# Side-chain recognition between a minibinder and a Mogibacterium cell surface protein

A phenylalanine carried on a loop is the landmark of this site on a Mogibacterium cell surface protein. The site also takes in strands bearing methionine and leucine, stretches of helix, and a pair of neighbouring arginines.

The target, which may be a single domain of the protein: MLEDKIIQFCAPTLARIKIGSMFGYTYASQEVFKEELCTINRTLNRRGVNVVVLQDNGRRALLYVFRPEMLKKRLTECCVMELMHDFGYQNCNMAKALHRLRNRISMCGSFPHEVGIFLGYPVDDVAGFINHCGNNCKVCGQWKVYGDVEYAKNLFAKYKRCERIYMKRFKQNGDIAKLTVCA

The starting design, a helical minibinder of 73 residues: MKLSKEARKEFDRLKEAYFFYRFYIAFTTFFEGEEHFNTPEGKEILKEFDDVKKELDKFLKDNGITFEEFVNN

The predicted pose of the binder on its target:
């Protein structure tokens, strides 16, 4: 079910400690999937979380679960604007940025490493990944660290604890809305 | 590069399919781990990508297109 996957992969975003999360979702029926998307967005939008489709081949979708308020702030940071300009995100509000990301995923010859910005990774780590072509990171965890190791290690631990707590709480209650922190 | 209307349509379809699986598999690996591809679902996804790659290889050969040209156009 879509709710189970969102709890499993997106708990830090639901907890309002991470800008966004992405995961792959396999479905049997497009009609059921559309209904699941409508239902989950009706529930989560009230709490400041949106679910959008980045790719969909009729059976498998790449979903992006994020907090629009946090993403908008992130995209206006000077260091982010400079980094993203190189990938064609000039003069982008949030809607334009998401449209561009979809295109980058579908049409880019190389993996769009700027995706880390949408996931809330530290800007220095995303820039470092790009500059070193993914080599020679200081630490490898949920992402490759090129900047502040202690800061990143603390985030890895915080996200992992959040995921464990959310999985446990969801098993007890099954109510994703109660687990989604208000914007 | 010059393609007929039909060949360009197929080119665009194959490009979308190829990059869907390439990105989907990379991102799924990141969030679900490499052991996911030892599951029945994971094996099915890899087979689907293999099928797309085979179809692409034939198309590129039939039309005299290099993989580099495919990626950059």
């Amino acid at each position: 079910m879509l709710e189970d996957k969102i709890i499993q992969f997106c708990a830090p975003t639901l907890a309002r400690i991470k800008i966004g999360s992405m995961f792959g979702y396999t479905y049997a029926s497009q009609e059921v999937f559309k209904e699941e998307l409508c239902t989950i967005n009706r529930t989560l939008n009230r709490r400041g979380v949106n679910v959008v489709v980045l790719q969909d081949n009729g059976r498998r979708a790449l979903l992006y679960v994020f907090r629009p308020e946090m993403l908008k702030k992130r995209l206006t940071e000077c260091c982010v604007m400079e980094l993203m300009h190189d990938f064609g995100y000039q003069n982008c509000n949030m809607a334009k940025a998401l449209h561009r990301l979809r295109n980058r995923i579908s049409m880019c010859g190389s993996f769009p490493h700027e995706v880390g910005i949408f996931l809330g990774y530290p800007v220095d780590d995303v820039a470092g990944f790009i500059n070193h072509c993914g080599n020679n990171c200081k630490v490898c965890g949920q992402w490759k660290v090129y900047g502040d190791v202690e800061y990143a290690k603390n985030l890895f631990a915080k996200y992992k604890r959040c995921e464990r707590i959310y999985m446990k709480r969801f098993k007890q209650n099954g109510d994703i809305a109660k687990l989604t922190v208000c914007a | 590069m010059k393609l007929s209307k039909e060949a360009r349509k197929e080119f665009d379809r194959l490009k979308e399919a190829y990059f869907f699986y390439r990105f989907y598999i990379a991102f799924t690996t990141f969030f679900e781990g490499e052991e996911h591809f030892n599951t029945p679902e994971g094996k099915e996804i890899l087979k689907e990508f293999d099928d797309v790659k085979k179809e692409l290889d034939k198309f590129l050969k039939d039309n005299g297109i290099t993989f580099e040209e495919f990626v950059n156009n």

All structures and binding effects here are predicted by a model, not observed in experiments. Each mutant is made from, and compared with, the working design, the best variant up to that point. At first this is the starting design, which the model cannot place on the target with confidence.

## 1. I45R

Swapping isoleucine for arginine in the binder's third helix is predicted to be deleterious. Neither version has a reliable pose, so no contact explains the cost of replacing this branched hydrocarbon with a long, positively charged chain.

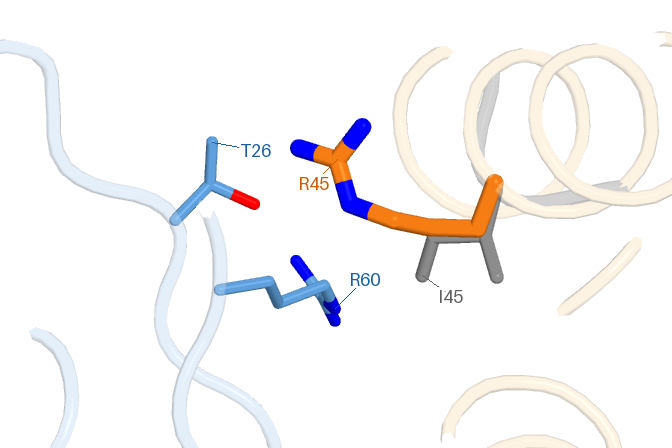
I45R near target T26 and R60, with the old binder laid onto the new pose, the old side chain gray, the new one orange and target residues blue. Each close-up shows one of several predicted models, with close polar atoms joined by dashes; the text follows the consensus of the predictions, so the two can differ.

## 2. Y24V

With valine in place of tyrosine in its first helix, the mutant is less likely to bind, by the model. The swap removes both an aromatic ring and a hydroxyl, but the complex remains too uncertain to show whether either loss is responsible.

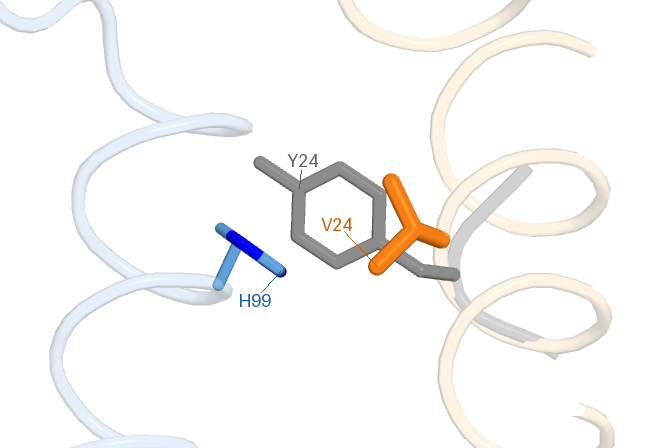
Y24V with target H99, the old binder laid onto the new pose.

## 3. F27V

F27V, a turn further along the first helix, is predicted to be neutral. The model does now settle on a pose, with the valine against target L62 and F111. That nonpolar contact brings no overall advantage, and the starting design stays.

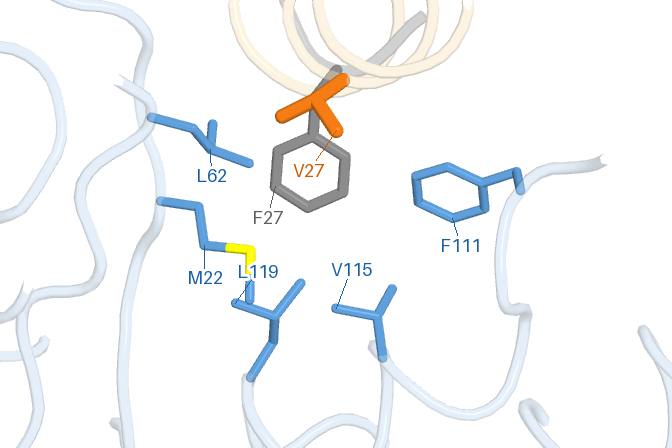
F27V among target M22, L62, F111, V115 and L119.

## 4. E48Q

The model finds E48Q, in the third helix, deleterious. Glutamine has nearly the shape of glutamate without its negative charge, which suggests that the charge is useful. With neither binder placed reliably, this comparison cannot identify a partner for it.

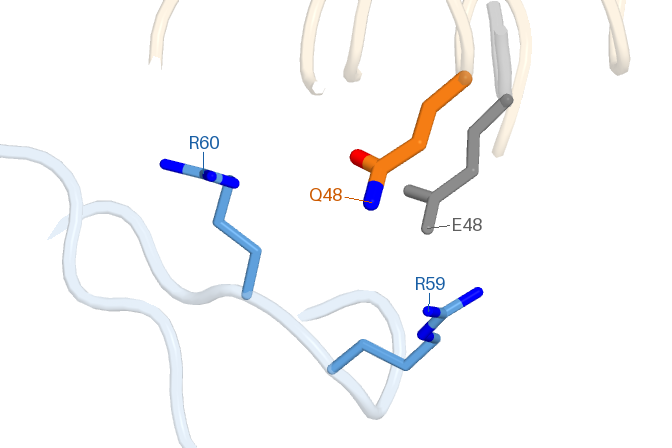
E48Q with target R59 and R60.

## 5. I45L

Leucine at binder position 45 is predicted to be beneficial, and this mutant becomes the working design. The previously uncertain complex takes a defined pose, in which L45 rests against target R60.

Leucine branches further from the backbone than isoleucine and generally suits a helix better, so either fit or helix stability may contribute. The neighbouring target arginine also offers a possible reading of I45R, which would bring like charges together.

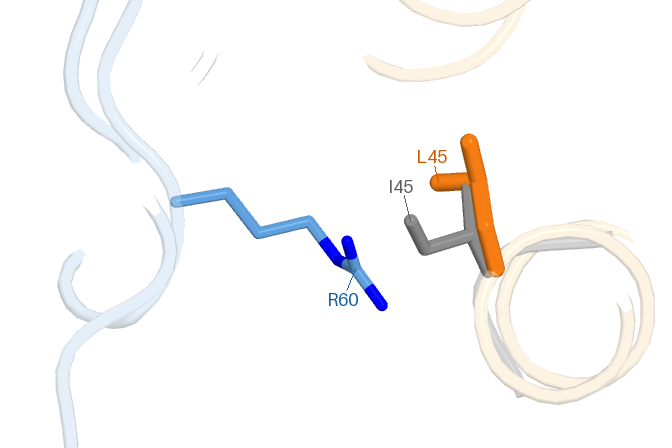
I45L beside target R60.

## 6. F31N

F31N, late in the first helix, is predicted to be strongly beneficial and is carried forward. The phenylalanine lies against target L119, whereas the asparagine meets target F9 and hydrogen-bonds to the backbone of target M22. A small amide can satisfy a strand's polar backbone as a phenyl ring cannot.

Other contacts shift too. Binder Y24 gains hydrogen bonds to the backbone and side chain of target T26. Binder F27 leaves target F23 and F111 for L119, and binder F30 also leaves F111. The gain may therefore reflect a reseating of the helix as well as the new bond.

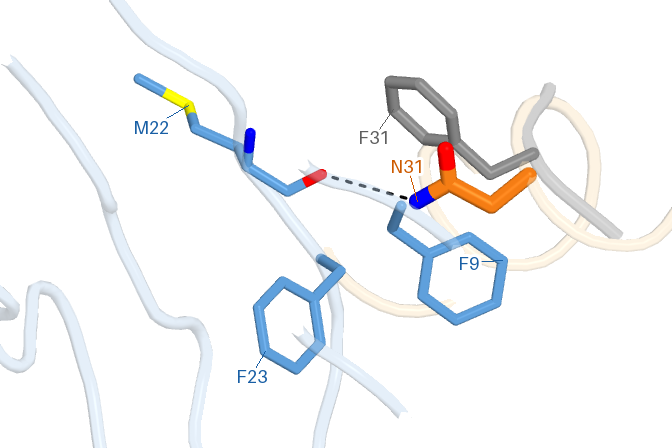
F31N with target F9, M22 and F23, the old binder laid onto the new pose.

## 7. F23W

Enlarging the binder's F23 to tryptophan leaves predicted binding about the same. Both rings reach from the first helix to target I105, F111 and P112. Tryptophan adds target V115, while binder F27 loses touch with target L119. This hydrophobic patch seems to accept a larger ring without rewarding it, and phenylalanine is retained.

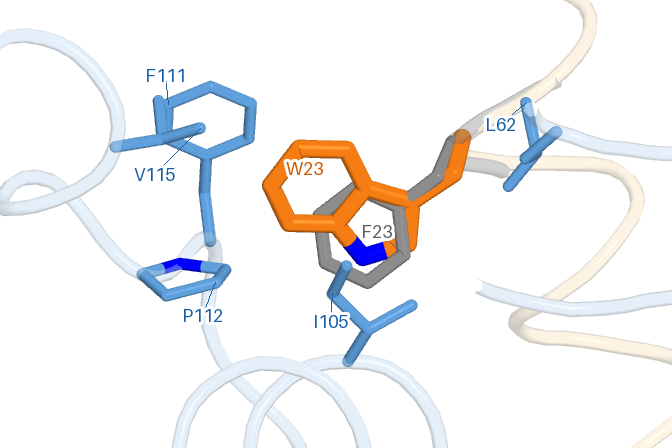
F23W among target L62, I105, F111, P112 and V115.

## 8. F20L

The F20L mutant is far less likely to bind, by the model. In the working design, this first-helix ring lies across target Q55, D56, N57 and R60; with leucine, the whole pose becomes uncertain. Polar residues offer packing surfaces too, and a broad, flat ring probably covers these better than a branched chain does.

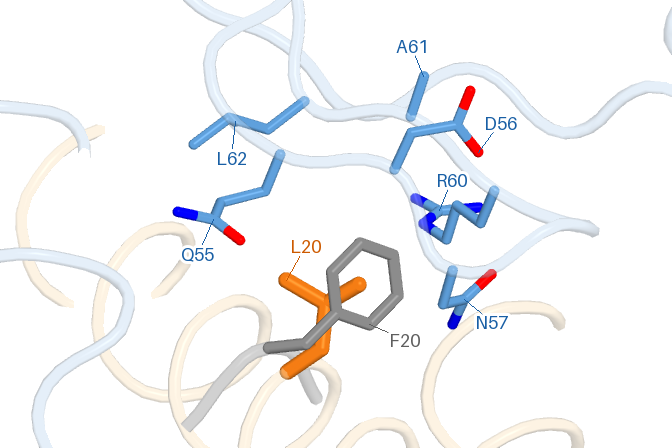
F20L with target Q55, D56, N57, R60, A61 and L62.

## 9. K15W

Tryptophan in place of K15, in the first helix, is predicted to be deleterious. The lysine only grazes target S106 and M107, and the tryptophan merely brushes S106.

Further away, binder F27 and F30 gain contact with target F111, and F30 with target V115. However, binder F19 parts from target G109, and binder Y24 loses its hydrogen bonds to target T26. The added packing apparently fails to repay those losses.

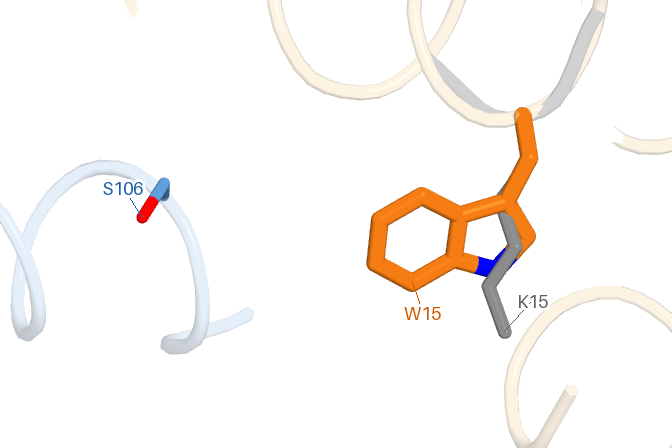
K15W near target S106, the old binder laid onto the new pose.

## 10. E44Y

A strongly deleterious effect is predicted for E44Y. The glutamate, on the third helix, forms a salt bridge with target R59, while the tyrosine mutant can no longer be placed with confidence. The swap removes a charge and adds a bulky ring at once, and this mutant alone cannot separate the two effects.

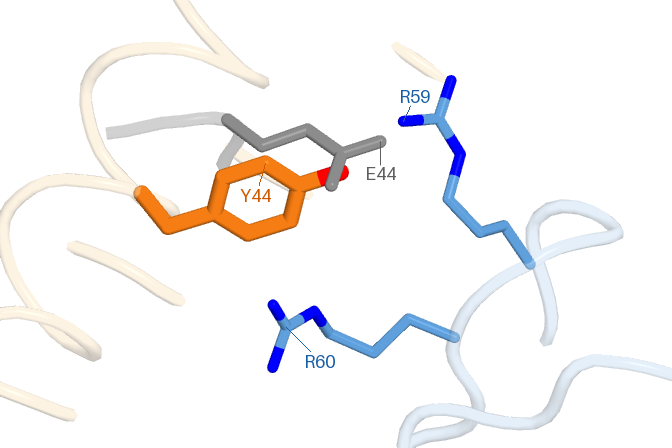
E44Y with target R59 and R60.

## 11. R22P

R22P comes out neutral in the prediction. Neither residue makes a lasting contact with the target from this first-helix position. Binder A26 and F27 gain contact with target F111, while binder Y24 loses its bond to the target T26 backbone and binder V71 leaves target G109.

These changes may offset one another. Proline usually strains a helix, so the tolerance deserves caution, and the working design keeps arginine.

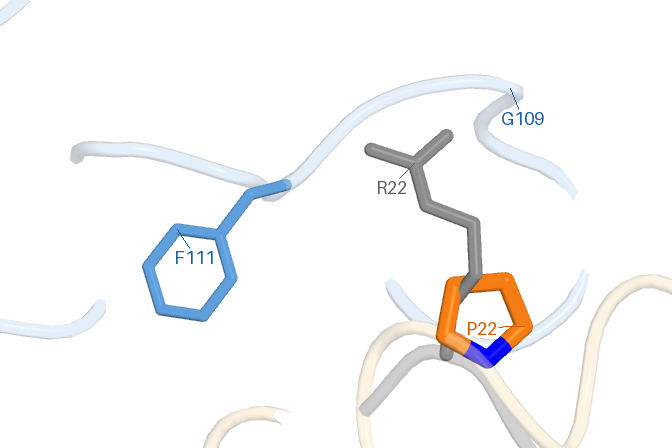
R22P with target G109 and F111.

## 12. F30K

Replacing F30 of the first helix with lysine makes the design more likely to bind, by the model, and the swap is kept. The ring simply leans on target Q142. Lysine instead hydrogen-bonds to target Y121 and to the backbone of Q142. This part of the site offers polar partners, which a flexible chain ending in a donor appears to use better.

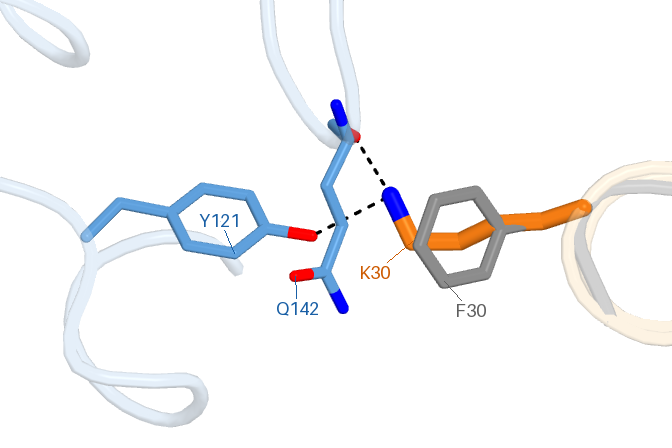
F30K beside target Y121 and Q142.

## 13. E16K

The charge reversal E16K is predicted to be neutral and is not adopted. Glutamate and lysine both lie against target S106 from the first helix. The contact evidently depends little on the sign of the charge, as is reasonable for an uncharged partner.

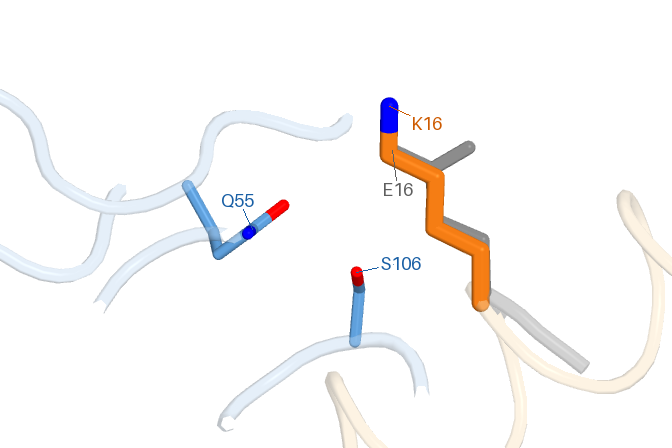
E16K with target Q55 and S106.

## 14. F27L

F27L is predicted to be beneficial and joins the working design. Phenylalanine contacts target M22, L62 and L119, whereas leucine sits on target M22 and F23. Along the same helix, binder F19 gains target S106, binder F20 gains target L62, and binder R22 hydrogen-bonds to the backbone of target G109.

A somewhat smaller hydrophobic group may let the helix settle more closely. Valine gave no benefit here, perhaps because it is too short, although it was tried in a different background.

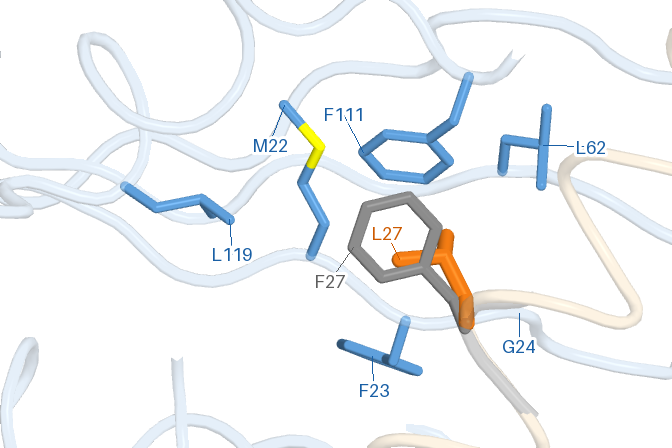
F27L among target M22, F23, G24, L62, F111 and L119.

## 15. E44D

Shortening the binder's E44 to aspartate has a neutral predicted effect, and glutamate stays. The salt bridge to target R59 disappears, leaving only a glancing contact with target R60. That particular bridge thus seems dispensable. The heavy penalty for tyrosine more plausibly comes from its bulk, or from losing negative charge near the arginines.

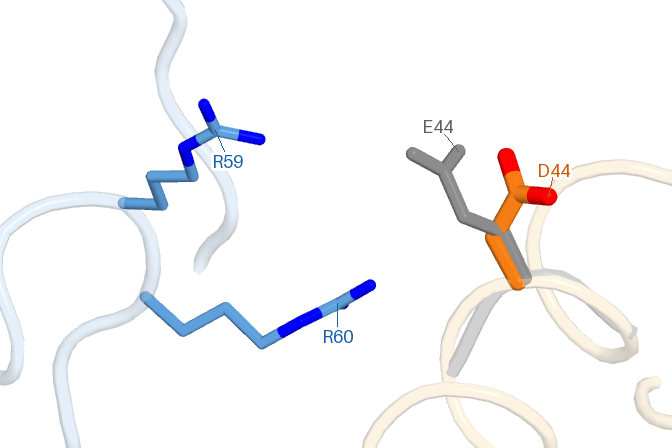
E44D with target R59 and R60.

## 16. Y24Q

By the model, Y24Q makes binding far less likely. The binder's tyrosine lies over target G24, R60 and L62, and hydrogen-bonds to the backbone of target Y25 and T26 and to the T26 side chain. Glutamine only skims target G24, A61 and L62. Binder F19 also loses target S106 and C108, and binder F20 loses L62.

Glutamine can form hydrogen bonds, but it seems to lack the reach and flat surface needed here. The earlier penalty for valine fits the same reading, and tyrosine is retained.

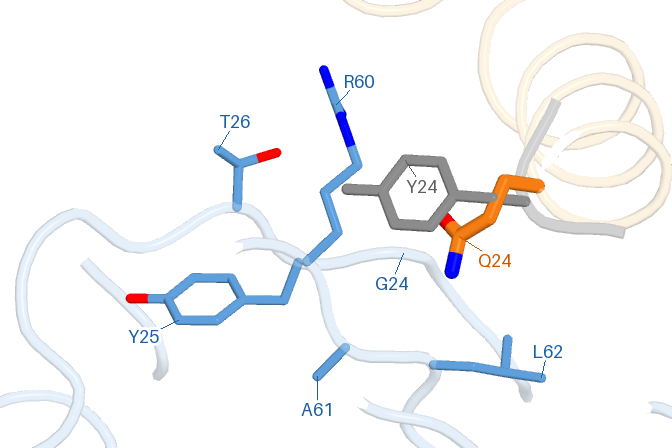
Y24Q with target G24, Y25, T26, R60, A61 and L62.

## What the target asks of a binder

The best design of the series is F27L/F30K/F31N/I45L. It has a confidently modelled interface and is predicted to be far more likely to bind than the starting design.

Its sequence: MKLSKEARKEFDRLKEAYFFYRFYIALTTKNEGEEHFNTPEGKELLKEFDDVKKELDKFLKDNGITFEEFVNN

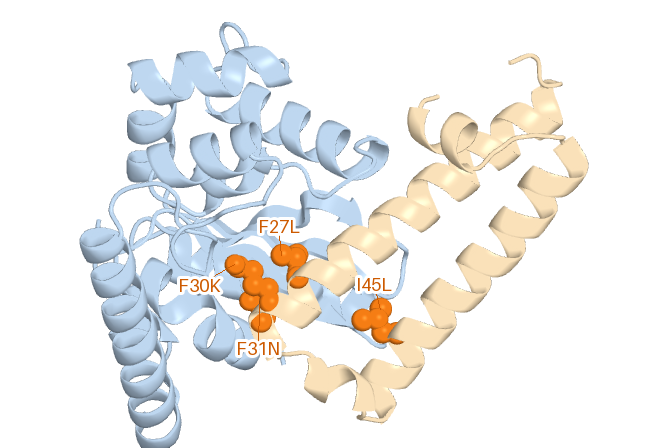
The whole final complex, with the target pale blue, the binder pale orange and the side chains that differ from the start as orange spheres.

The predictions favor an interface carried by the binder's first helix, with aromatic residues at its centre. Binder F20 covers target Q55, N57, R60 and L62, while binder Y24 combines ring packing with hydrogen bonds to the strand at target Y25 and T26. Binder position 23 meets the hydrophobic patch around target F111, where phenylalanine and tryptophan serve about equally.

Further along that helix, the model prefers other side chains to phenylalanine. It favors leucine at 27 against target M22 and F23, lysine at 30 to reach target Y121, and above all asparagine at 31 to bond with the target M22 backbone.

The binder's third helix faces target R59 and R60. Here the predictions favor leucine at 45, flanked by acids: glutamate or aspartate at 44, and glutamate at 48, which forms salt bridges with both arginines in the final complex.

The swaps to avoid, by the model, are those tried that remove the ring at binder position 20 or 24, along with arginine at 45, glutamine at 48, tyrosine at 44 and tryptophan at 15.